The target is the antitoxin Xre/MbcA/ParS-like toxin-binding domain-containing protein from Candidatus Yanofskybacteria.

Target sequence: MKNKTTYSQLGKTLGLTDEEFFLLNSAITDNYDIDIPDGEREESIGFRCLNDLMAHIKLLCETVDLLKEVFPDEKIARWFKAKNQLFGGRIPLEIAETQEGAQKLKSFANWLAGHNLCS

Starting minibinder sequence: MLSKEVIQLFKEIVENLERLVENKGEIKKALARYLVILKKFIKKSIKKADEEDAKELEELLKRVDEAAEKVEKQEKQ

All structures and outcomes here are computed rather than measured, and real binding may differ.

## Step 1: I13K + R19K + Y34H

The edits I13K + R19K + Y34H are predicted to be damaging relative to the starting design. In helix 1 of the binder, I13 rests against target Y7 and R19 forms a salt bridge with target D18. In helix 2, Y34 lies across target F22, N25, S26 and T29 and hydrogen-bonds to N25. The variant has no reliable modelled pose. A charge in place of I13 and a shorter ring in place of Y34 are both plausible causes, but their effects cannot be separated. The starting design remains the current lead.

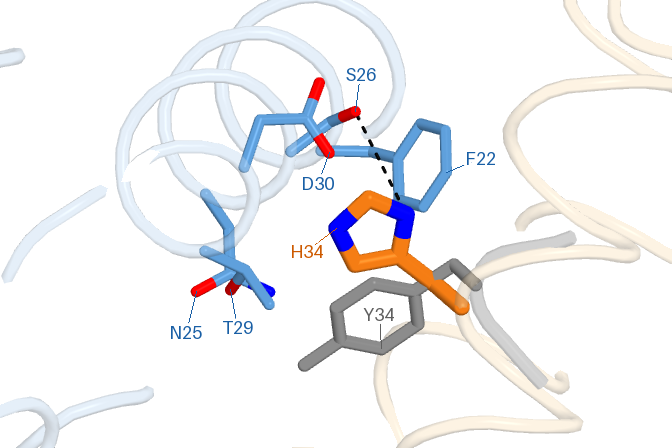
Y34H near target F22, N25, S26, T29 and D30, with the old side chain in gray, the new one in orange and target residues in blue. The close-ups each come from a single predicted structure, whose polar contacts are dashed; the text goes by what most predictions agree on, which may be fewer bonds.

## Step 2: L9Y

With L9Y, predicted binding is essentially unchanged. The binder's helix 1 leucine contacts target Y7, M54 and I57, and tyrosine keeps these partners while also reaching L53. Elsewhere, binder N16 gains contact with target F21, but binder E5 loses its salt bridge to target K58 and binder E12 its hydrogen bond to the target S8 side chain. The patch appears to have room for a ring without rewarding it, and the current lead keeps L9.

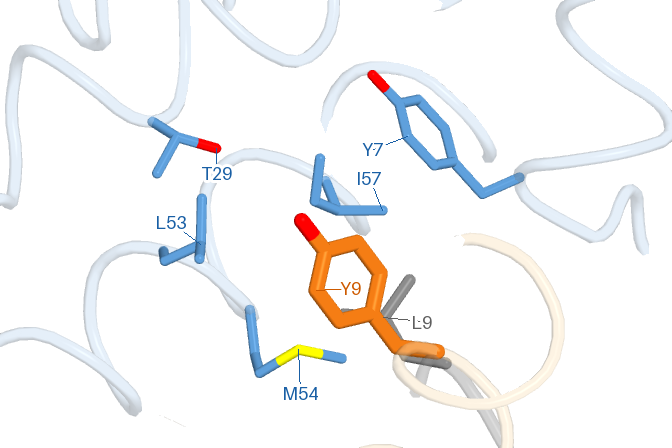
L9Y with target Y7, T29, L53, M54 and I57.

## Step 3: K48H

K48H is predicted to be tolerated. Lysine and histidine both lean against target F47 from the binder's helix 2. This suggests that the contact depends on the lysine's hydrocarbon stem more than on its charge, and that a ring serves about as well. The edit is not carried forward.

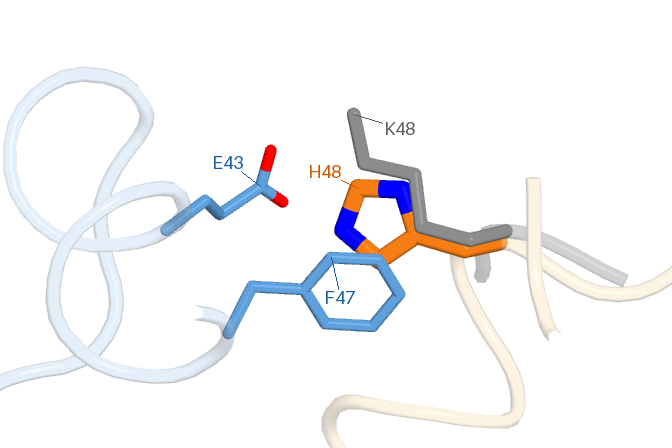
K48H beside target E43 and F47.

## Step 4: F10K + I37H + K48L

Computed binding goes down with F10K + I37H + K48L. In the current lead, binder F10 meets target L50, binder I37 meets target D33 and binder K48 meets target F47. The variant cannot be placed on the target with confidence. F10K is a reasonable suspect, because a charged amine is a poor partner for leucine, although the other edits may contribute. All three are dropped.

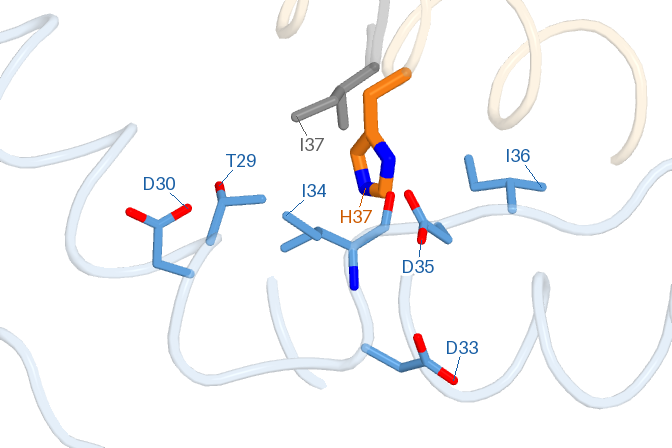
I37H near target T29, D30, D33, I34, D35 and I36.

## Step 5: L20V + I37V + K47N

L20V + I37V + K47N leaves predicted binding about the same. At binder position 20, valine retains contact with target D18 and E19 but no longer reaches F22. Binder V37 still meets target D33, and binder N47 grazes target E43 where lysine had no steady partner. New contacts from binder R19 to target D18 and from binder I27 to target L23 may offset the loss. Modest trimming seems acceptable at these sites, but the current lead stays as it is.

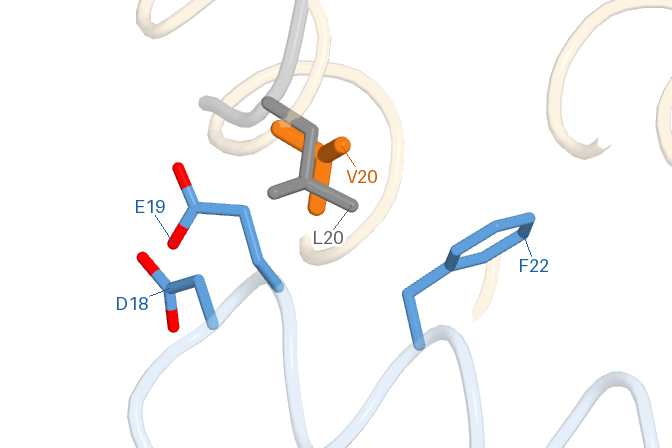
L20V with target D18, E19 and F22.

## Step 6: L9A + I13V

The pair L9A + I13V is predicted to impair binding. Binder L9 covers target Y7, M54 and I57, and binder I13, one helical turn along, also touches Y7. With both shortened, no dependable pose emerges. Since position 9 accepts the larger tyrosine, the likely problem is too little nonpolar bulk around target Y7, though neither edit is tested alone. The current lead keeps both original residues.

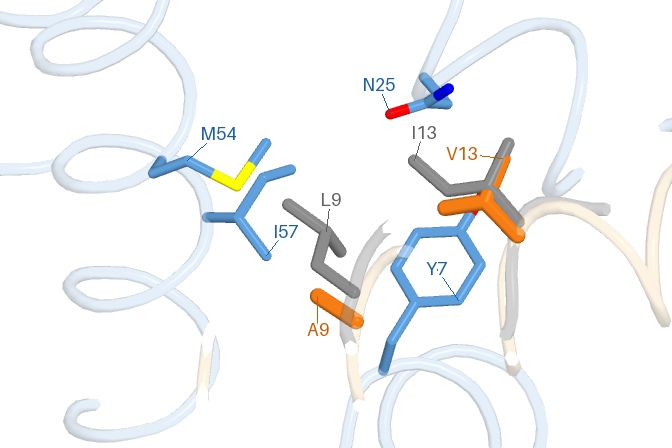
L9A + I13V with target Y7, N25, M54 and I57.

## Step 7: N16R + K40H

The N16R + K40H variant is expected to be a weaker binder. In the current lead, binder N16 hydrogen-bonds to target D18, and binder K40 forms a salt bridge with target D33. The variant's placement is too uncertain to assign contacts. Arginine might seem a natural partner for aspartate, but it may be too long for this site, while a mostly neutral histidine at 40 would weaken the charge pairing. Neither edit is kept.

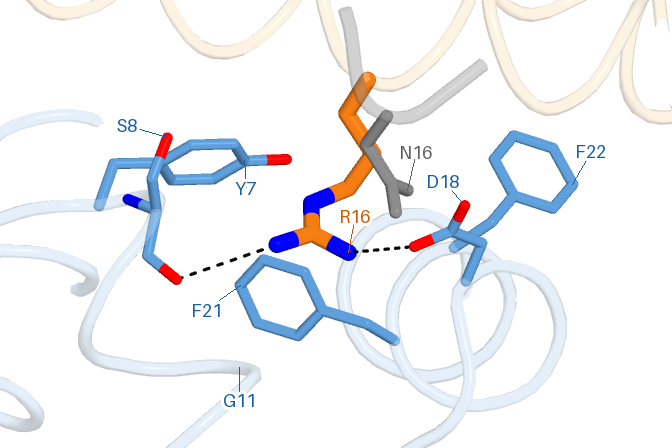
N16R among target Y7, S8, G11, D18, F21 and F22.

## Step 8: A30R + F41H

Predicted binding is reduced by A30R + F41H. Both positions make nonpolar contacts from the binder's helix 2, A30 with target F22 and F41 with target C49 and L50. The variant has no trustworthy pose. A long, charged arginine may crowd F22, and a polar histidine may suit the surface around L50 poorly. Either could account for the result, and the current lead is retained.

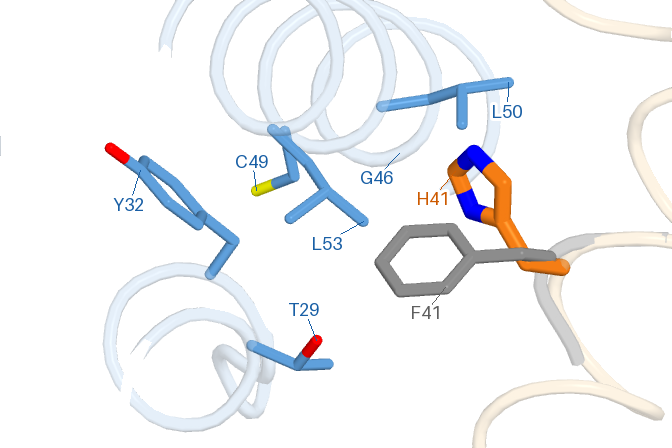
F41H, with the variant laid onto the earlier design's pose, near target T29, Y32, G46, C49, L50 and L53.

## Step 9: E12N + F41M

E12N + F41M is predicted to be tolerated. Binder E12 hydrogen-bonds to the backbone of target Y7 and S8 and to the S8 side chain, whereas asparagine simply rests against both residues. At binder position 41, methionine gives up target C49 and L50 for I34. Binder I37 also shifts from target D33 to I34, and binder Y34 loses its packing against target N25. The E12 hydrogen bonds thus appear dispensable here, and a flexible nonpolar residue at 41 can find another partner. The edits are not adopted.

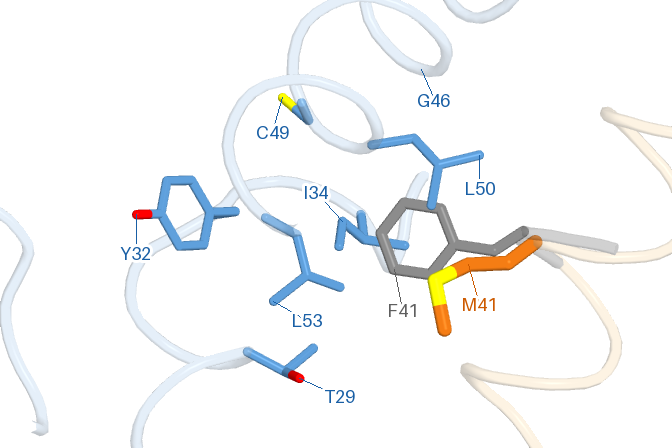
F41M with target T29, Y32, I34, G46, C49, L50 and L53.

## Step 10: L20G + A30V

Computed binding holds roughly level with L20G + A30V. Glycine at binder position 20 gives up the leucine's contacts with target D18, E19 and F22, and binder V30 only brushes target F22, L23 and S26. Neighbors may compensate, as binder N16 gains a hydrogen bond to the target D18 backbone and contact with F22, and binder R19 settles against D18. The salt bridge from binder E5 to target K58 is lost. L20 seems less essential than its contacts suggest, but the current lead is unchanged.

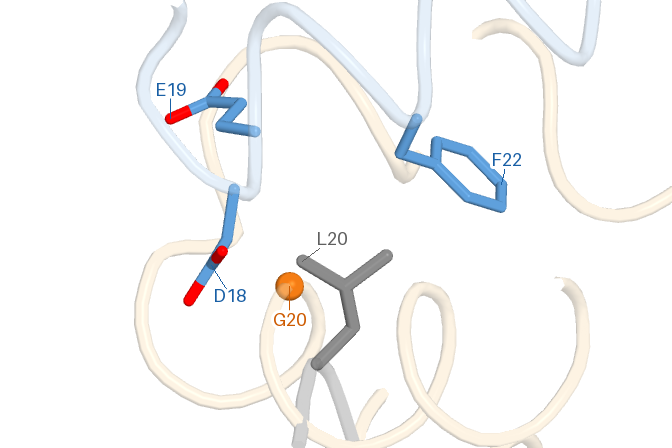
L20G beside target D18, E19 and F22.

## Step 11: L17K + L31F + R33Y

L17K + L31F + R33Y is predicted to be damaging. Binder L17 and L31 approach target F22 from different helices, and binder R33 forms a salt bridge with target D30. No convincing pose is found for the variant. Each edit has a possible cost: lysine brings charge to the F22 ring, phenylalanine adds bulk beside it, and tyrosine cannot replace the ionic pairing with D30. The set is discarded without showing which matters most.

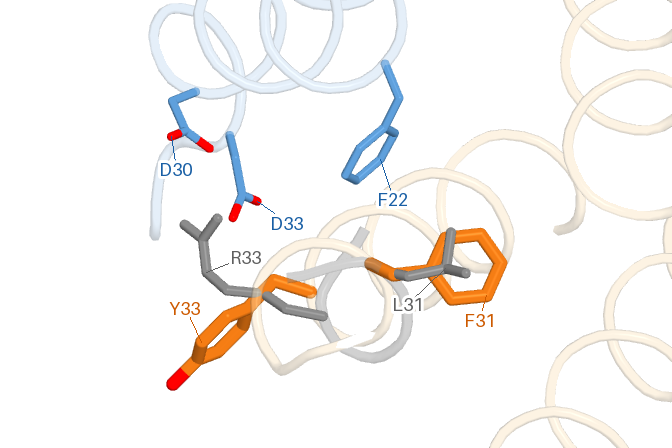
R33Y + L31F, with the variant laid onto the earlier design's pose, near target F22, D30 and D33.

## Step 12: F10K + I37Y + F41Y

With F10K + I37Y + F41Y, computed binding goes down, and the binder's position again becomes uncertain. In the current lead, binder F10 and F41 share target L50, F41 also touches target C49, and binder I37 meets target D33. The edits bring a charge and a hydroxyl toward the nonpolar patch and put a large ring at 37. As in step 4, F10K is suspect, but both variants also change I37, so the cause stays open. None of the edits is kept.

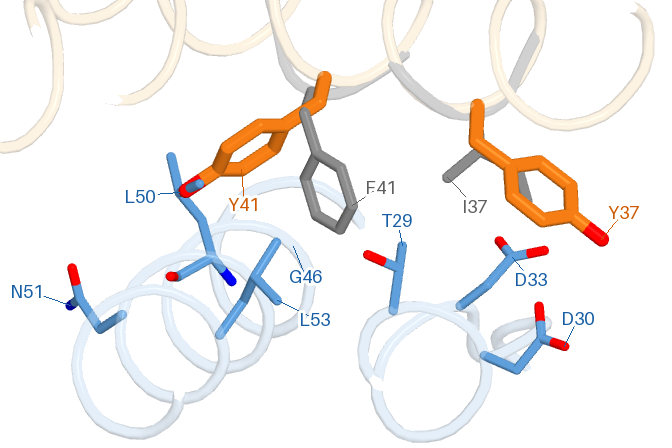
F41Y + I37Y, with the variant laid onto the earlier design's pose, near target T29, D30, D33, G46, L50, N51 and L53.

## Step 13: K44L

K44L is predicted to be advantageous. From the binder's helix 2, lysine touches only target G46, whereas leucine fits against E43, G46 and F47. Glycine leaves an open spot on the target helix, and a nonpolar side chain probably covers it and the adjacent ring at a lower cost in desolvation. Binder I27, I37 and F41 also gain contact with target L23, T29 and L53, respectively, although binder E5 loses its salt bridge to target K58. This variant becomes the current lead.

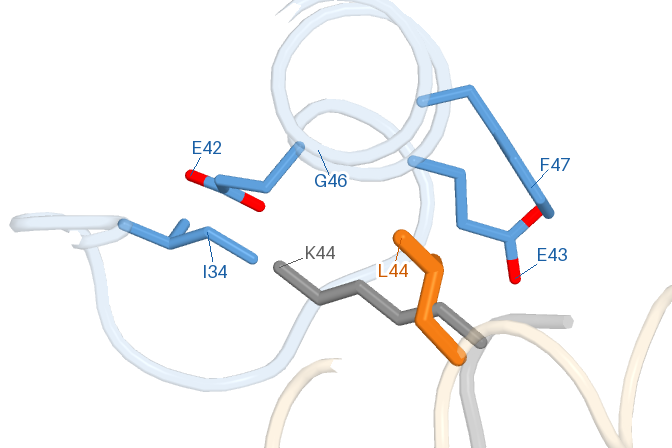
K44L with target I34, E42, E43, G46 and F47.

## Step 14: F41V + L44M

Predicted binding is about the same after F41V + L44M. In the current lead, binder F41 reaches target Y32, I34, C49, L50 and L53, while the smaller valine meets only I36 and L50. Binder M44 preserves the leucine's contacts and adds target I36, and binder I37 loses target T29 and D33. Together with step 9, this suggests that position 41 need not be aromatic if it stays nonpolar. The current lead keeps F41 and L44.

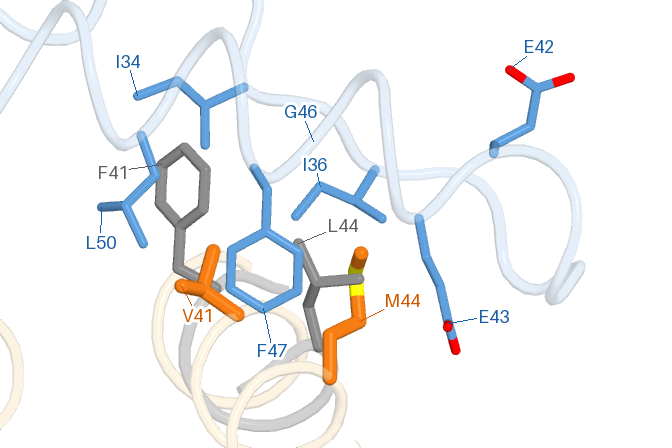
F41V + L44M with target I34, I36, E42, E43, G46, F47 and L50.

## Step 15: K48I

K48I is predicted to be tolerated. Isoleucine takes over the binder lysine's contact with target F47 and finds no further partner, while binder L20 loses touch with target D18. As with histidine, the identity of residue 48 seems to matter little. The benefit of a nonpolar residue at 44 does not extend to the next helical turn, and K48 stays.

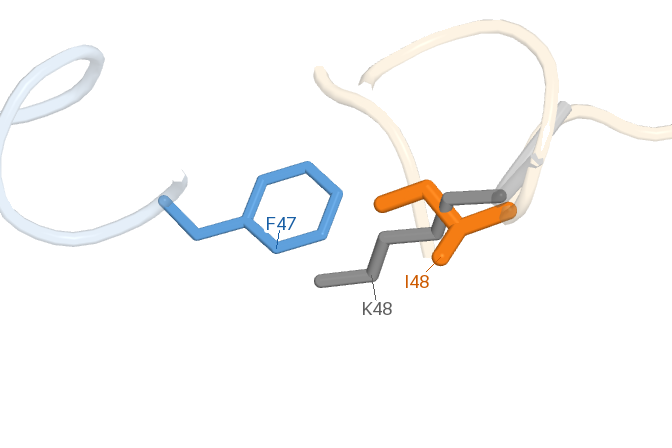
K48I next to target F47.

## Step 16: N16H + L17I

N16H + L17I is predicted to improve binding greatly. In the current lead, binder N16 makes only glancing contact with target Y7, D18, F21 and F22. Histidine nestles against all of them and hydrogen-bonds to Y7 and to the D18 backbone. Its compact, polar ring seems suited to a site that combines aromatic walls with hydrogen-bonding groups, which arginine may have fitted poorly in step 7. Binder I17 keeps the leucine's contact with target F22. The contacts point to H16 as the likelier source of the gain, but neither edit is tested alone. Both enter the current lead.

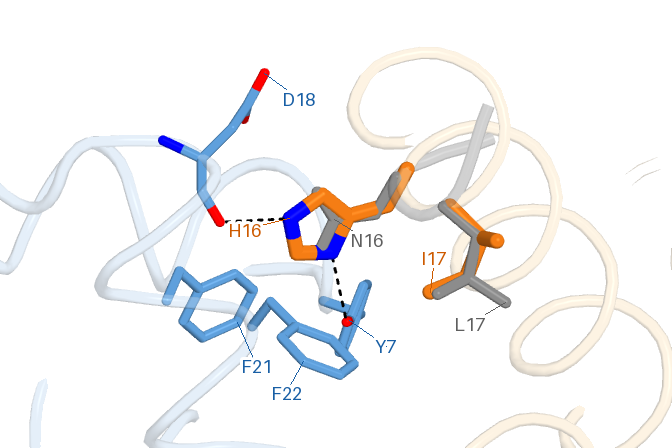
N16H + L17I with target Y7, D18, F21 and F22.

## Step 17: L60I

L60I has no clear effect on computed binding. The position lies in the binder's helix 3, and neither residue makes steady contact with the target. A swap between similar nonpolar side chains away from the interface would be expected to change little. The current lead keeps L60.

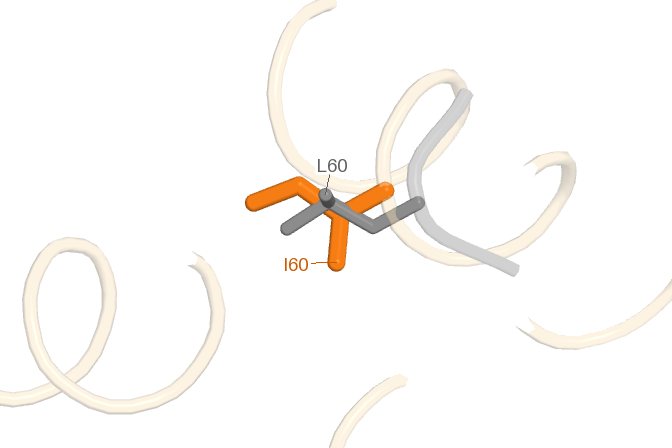
L60I, with no target residue close enough to be drawn.

## Step 18: K39E + D50S + E75I

The K39E + D50S + E75I variant is expected to be a stronger binder. These binder positions lie in helix 2, a loop and helix 3, respectively, and none has a steady target partner before or after. The only contact change is that binder F41 loses target Y32, so the contacts do not explain the gain. An indirect effect on the binder's fold is possible. All three edits are carried forward.

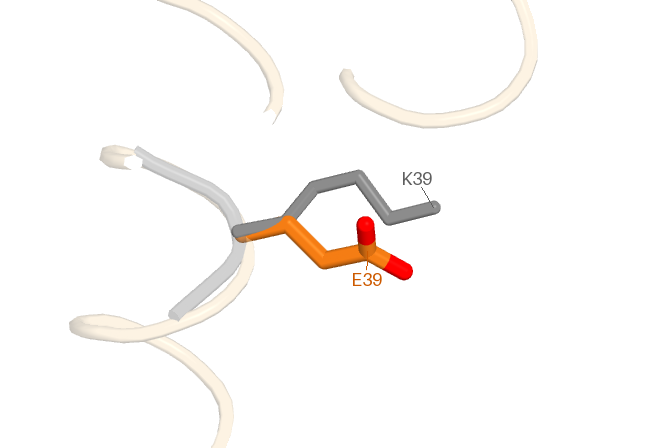
K39E, with no target residue near enough to be shown.

## The final design

The best design carries N16H + L17I + K39E + K44L + D50S + E75I. Its predicted binding is far better than that of the starting design, and its interface is modelled with confidence.

Final sequence: MLSKEVIQLFKEIVEHIERLVENKGEIKKALARYLVILEKFIKLSIKKASEEDAKELEELLKRVDEAAEKVEKQIKQ

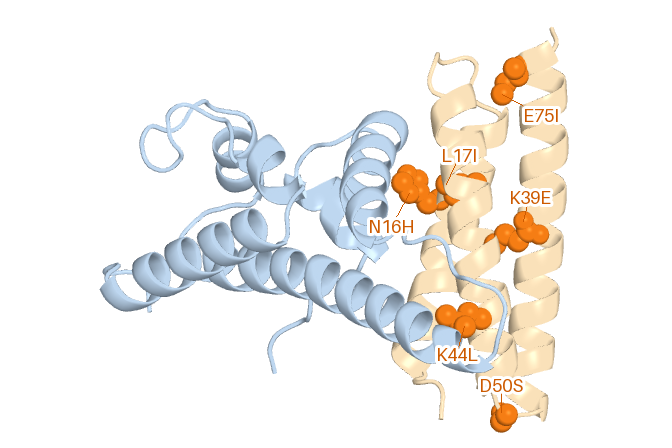
The final complex, with the target in pale blue, the binder in pale orange and side chains that differ from the start as orange spheres.

## What the target wants

The predictions favor nonpolar cover from binder helices 1 and 2. Binder L9 and I13 sit against target Y7, binder I17, A30 and L31 surround target F22, and binder F10 and F41 share target L50. Leucine is favored over lysine at binder position 44, facing target G46 and F47, and methionine is tolerated there alongside F41V.

Among polar contacts, the predictions favor histidine at binder position 16, introduced together with I17, where it both fills space and forms hydrogen bonds. Binder Y34 hydrogen-bonds to target N25, and binder R19, R33 and K47 pair with target D18, D30 and E43, though the value of each is untested alone. Binder positions 12, 20 and 48 appear more forgiving.

The changes to avoid are charge at binder positions 10, 13, 17 and 30, arginine at 16, rings at 37, polar groups at 41, and shortening 9 and 13 together. Each comes from a combination of edits with reduced predicted binding, so these are cautions and not isolated effects.